The target was bacterial acyl carrier protein: MVQERLERVFQEIFSDHALVVSDTTTADDVPGWDSLAHINLIYALETEFDVRIPDERLASFANVGELRACIEELSGAR

The starting nanobody, numbered sequentially along its chain, was: QVQLVESGGGMVQPGGSLRLSCAASGFTISDYDMSWVRRAPGKGPEWVSDIRGKDGNTYYADSVKGRFTISRDNAKNTLYLQMNSLKPEDTALYYCVKFDFSGGRVDLSWGQGTQVTVSS

All structures and changes in binding described here were predicted by computation, and none was measured.

## Mutant 1: CDR1 and CDR3

The nanobody carrying S35R/F101L/R105G/L108Y was predicted to bind far more weakly than the starting design, which remained the parent sequence until a mutant surpassed it. Binder F101 had rested against target W33 and D34, R105 had hydrogen-bonded to target S60, and L108 had touched target H38. The mutant could not be placed reliably, so its contacts offered no explanation.

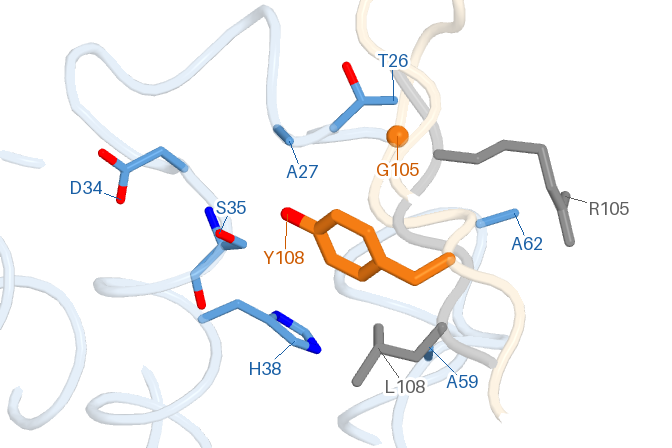
L108Y/R105G near target H38, A59 and A62, with old side chains gray, new ones orange and target residues blue. Dashes in these pictures mark polar contacts in a single prediction; only those that persist from model to model count as bonds in the text.

## Mutant 2: position 101

With F101S in CDR3, affinity was expected to decrease. Phenylalanine had packed against target W33 and D34, whereas serine only grazed target A27, D28 and W33. The small polar side chain probably left bare a surface that the ring had covered.

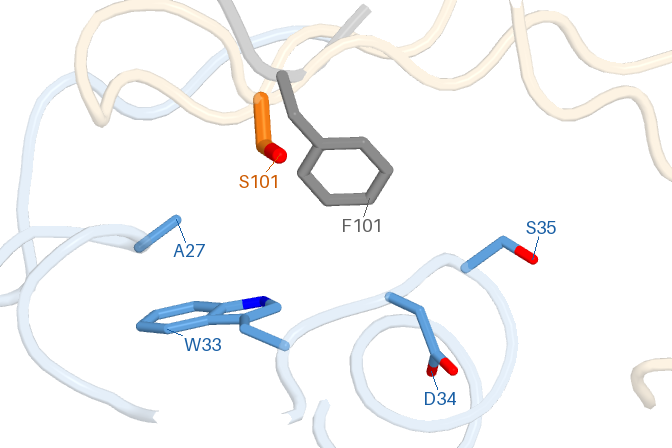
F101S beside target A27, W33 and D34.

## Mutant 3: rings in CDR3

Against the target, G104H/R105Y/V106W/L108W made for a far worse predicted binder. In the parent sequence, G104, V106 and L108 had formed backbone hydrogen bonds with target A27, F61 and A59, respectively. No dependable complex emerged, perhaps because this closely fitted stretch could not accommodate so much bulk.

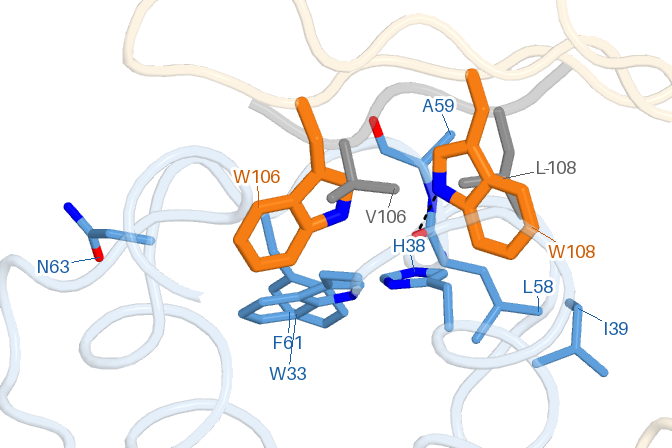
V106W/L108W among target W33, H38, A59 and F61.

## Mutant 4: position 105

The modelled affinity of R105L sank below that of the parent sequence. Leucine gave up arginine's hydrogen bond to target S60 and settled against a hydrophobic patch including target W33, F61 and V64. Meanwhile, binder G104, V106 and D107 lost hydrogen bonds to target D28, F61 and S60. Burying the leucine may have pulled the loop out of alignment.

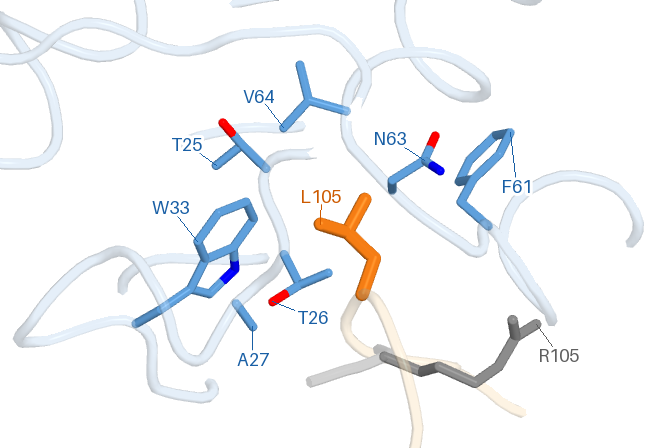
R105L near target T26, W33, F61 and V64.

## Mutant 5: positions 104 and 105

Per the model, G104Y/R105V severely impaired recognition. The glycine backbone had bonded to target A27 and D28, and the arginine to target S60, but both replacements merely brushed the surface. Glycine permits backbone angles that other residues resist, which may have mattered here.

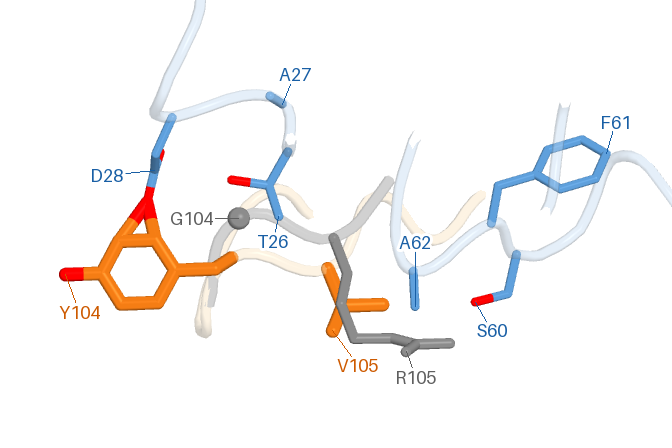
G104Y/R105V beside target A27, D28, S60 and F61.

## Mutant 6: position 99

Compared with the parent sequence, F99Q was predicted to bind more weakly. This CDR3 phenylalanine had lain across S35, H38 and I39 on a target helix. Glutamine hydrogen-bonded to target S35 but lost the other packing, suggesting that polar bonds could not replace a broad ring.

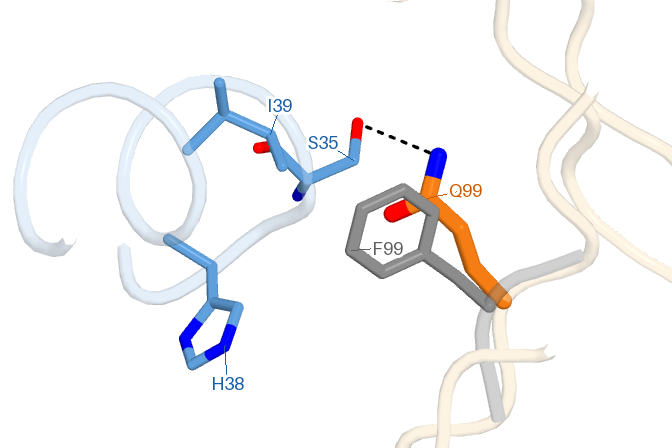
F99Q facing target S35, H38 and I39.

## Mutant 7: CDR2 and CDR3

With N57G/R105G/V106I/L108A, affinity was expected to fall. Binder position 57 had no stable contact in either form, and I106 and A108 kept their backbone bonds. However, G105 lacked the bond to target S60, and A108 no longer reached target H38. These losses may have outweighed isoleucine's wider packing.

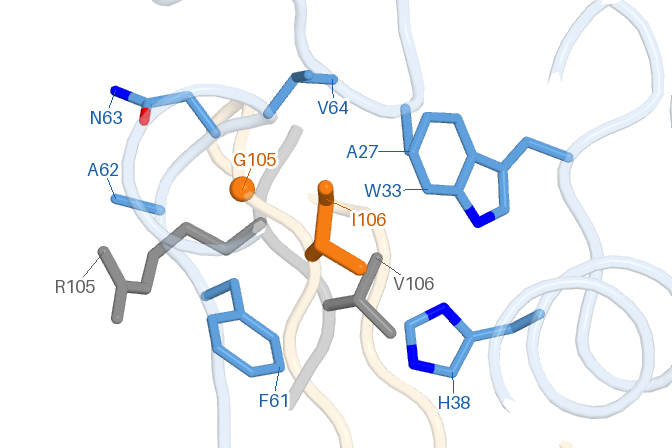
V106I/R105G near target W33, H38, F61 and A62.

## Mutant 8: CDR1 and CDR3

S35H/F101K/G104N/D107Y made for a worse binder in the prediction. Binder H35 gained a hydrogen bond to target S35, and K101 a salt bridge to target D28. These apparently did not repay the loss of the phenylalanine's packing, the glycine's backbone bonds and the aspartate's bond to target S60.

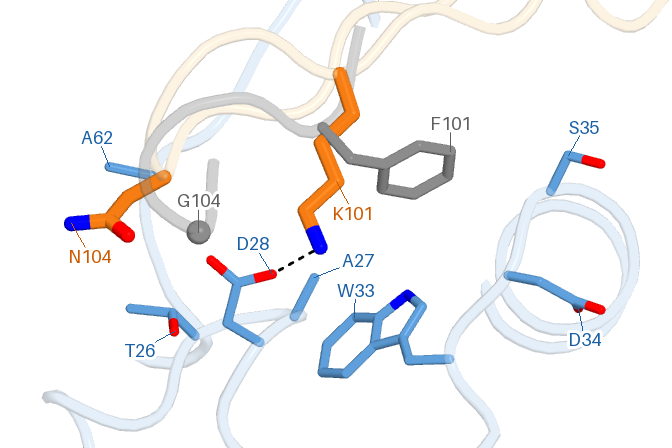
G104N/F101K near target T26, D28, W33 and D34.

## Mutant 9: position 108

The computed affinity of L108T rose above that of the parent sequence. Threonine gave up leucine's packing against target H38, kept the backbone bond with target A59, and added a hydrogen bond to the backbone of target L58. A small hydroxyl-bearing side chain probably suited this exposed stretch of main chain. L108T was carried forward.

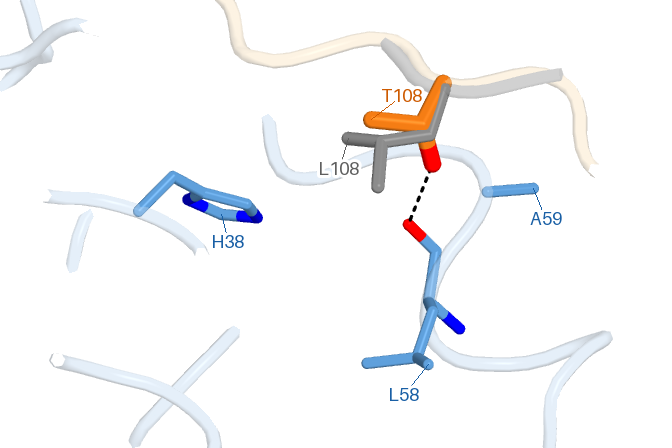
L108T beside target H38, L58 and A59.

## Mutant 10: two isoleucines

According to the model, S35I/R105I impaired recognition relative to the new parent sequence. In CDR1, I35 added packing against target S35 and I39, while the binder's framework W47 lost its packing against that serine. Binder I105 still touched target A62 but could not hydrogen-bond to target S60. Either loss might have contributed.

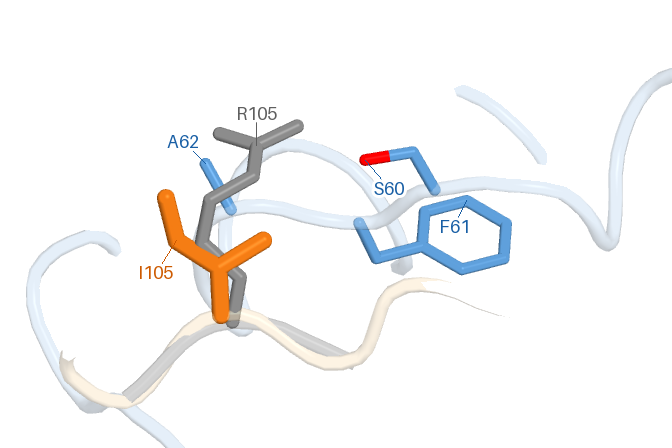
R105I near target S60, F61 and A62.

## Mutant 11: positions 105 and 107

R105D/D107L was predicted to bind more weakly than the parent sequence. Both original side chains had hydrogen-bonded to target S60, whereas the new aspartate only rested against target A62 and the leucine against target S60. Losing those polar links was a plausible cost, although binder W47 also lost its hold on target S35.

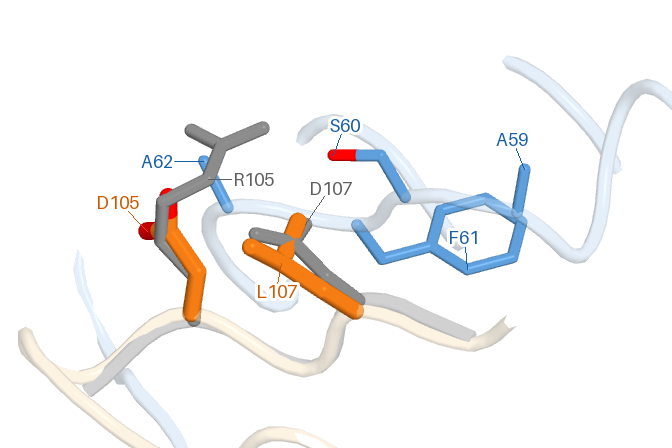
R105D/D107L alongside target A59, S60 and A62.

## Mutant 12: positions 33 and 99

With D33E/F99W, affinity was expected to increase. In CDR1, D33 had made no lasting contact, but the longer glutamate hydrogen-bonded to target S35. Tryptophan covered target S35, H38 and I39 as phenylalanine had, perhaps more fully. Elsewhere, binder R39 and Y95 gained hydrogen bonds to target I53 and D55, while binder R52 lost its salt bridge to target D34. Neither substitution was tested alone, and both joined the parent sequence.

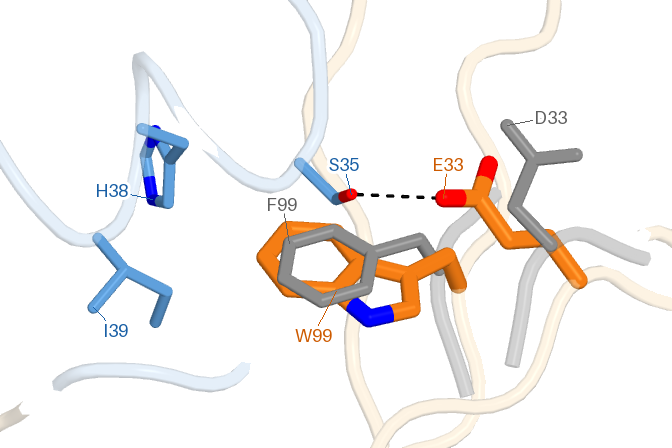
F99W/D33E facing target S35, H38 and I39.

## Mutant 13: positions 35 and 99

S35Q/W99H made for a much poorer predicted binder. Glutamine bonded to target S35, but binder W47 lost its contacts there, and histidine lacked tryptophan's packing against target H38. As with F99Q, a more polar residue at 99 seemed to cover the helix less well.

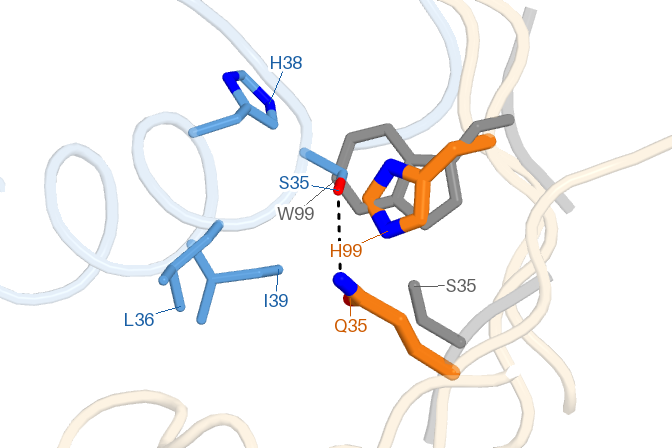
W99H/S35Q near target S35, L36, H38 and I39.

## Mutant 14: along CDR3

The modelled affinity of F101V/R105K/D107T/T108D fell far below that of the parent sequence. Binder V101, K105 and D108 scarcely reached the target, and T107 touched target A59 instead of bonding to target S60. Backbone bonds to target A27, A59 and F61 vanished too, suggesting that the whole loop had loosened.

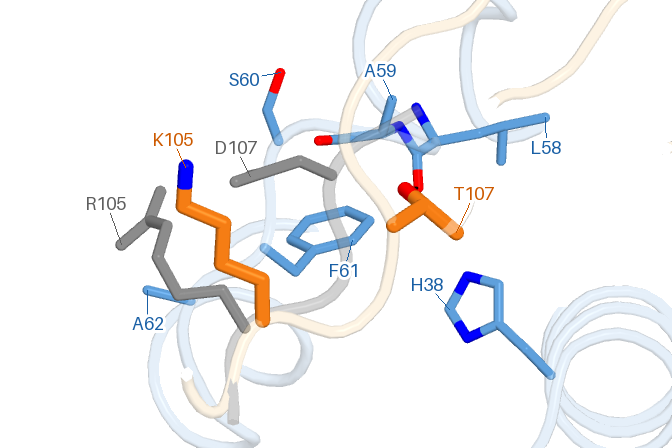
D107T/R105K beside target A59, S60, F61 and A62.

## Mutant 15: two arginines

Per the model, G103R/G104R impaired recognition. Binder R103 found no steady partner. R104 formed a salt bridge with target D28 and a backbone bond to target T26, but lost glycine's bonds to target A27 and D28. Complementary charge apparently could not replace the original backbone fit.

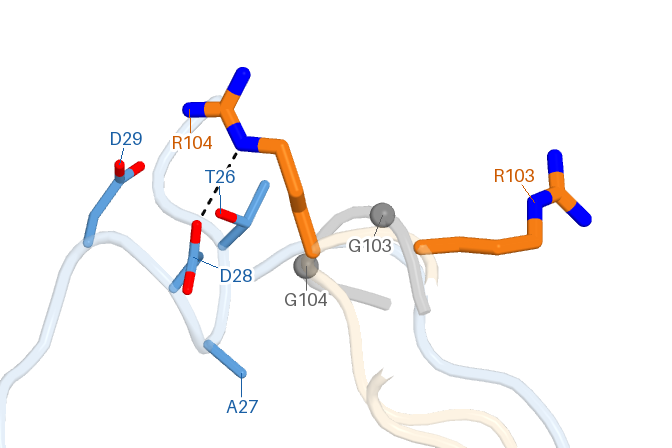
G103R/G104R near target T26, A27, D28 and D29.

## Mutant 16: CDR2 and CDR3

D55G/D100E/R105S/D107E was predicted to bind more tightly than the parent sequence, and was kept. Binder positions 55 and 100 had no stable target contact before or after. S105 exchanged arginine's bond to target S60 for one to the backbone of target F61, while E107 kept its bond to target S60 and added packing there. This pair may have fitted the target loop more closely, but no substitution's share was isolated.

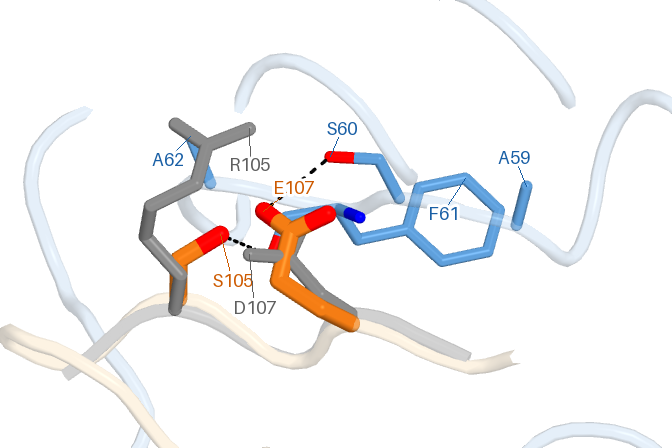
R105S/D107E alongside target A59, S60, F61 and A62.

## What the predictions favored

Mutant 16 was the best design, with far better predicted binding than the start. It carried D33E/D55G/F99W/D100E/R105S/D107E/L108T: QVQLVESGGGMVQPGGSLRLSCAASGFTISDYEMSWVRRAPGKGPEWVSDIRGKGGNTYYADSVKGRFTISRDNAKNTLYLQMNSLKPEDTALYYCVKWEFSGGSVETSWGQGTQVTVSS

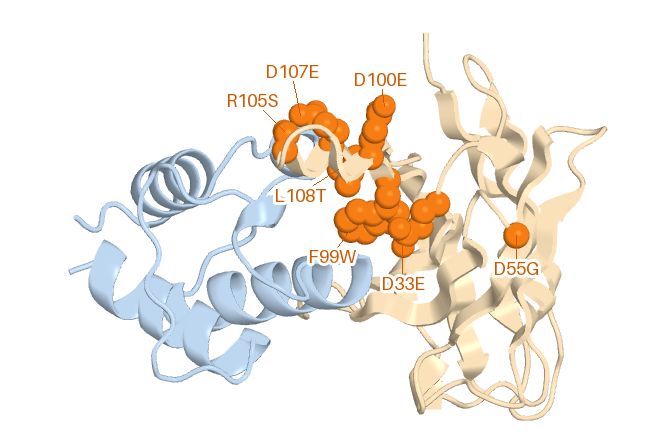
The final complex, with the target pale blue, the binder pale orange and side chains that differ from the start as orange spheres.

The predictions favored large aromatic side chains at binder positions 99 and 101, covering target W33, D34, S35, H38 and I39. The binder's framework V37, P45, W47 and W110 surrounded target I39, and its R39 paired with target E46, although these positions were never varied.

They also favored a CDR3 whose G104, V106 and T108 bonded to the target's backbone. Threonine at 108 was the only gain shown in isolation. Serine at 105 and glutamates at 33 and 107 supplied hydrogen bonds within successful combinations.

The changes to avoid were smaller or more polar residues at 99 and 101, replacement of G104, bulky rings throughout 104 to 108, and hydrophobic residues at 105, though several were seen only in combination. New contacts generally failed to improve predicted binding when they came at the expense of aromatic packing or backbone pairing.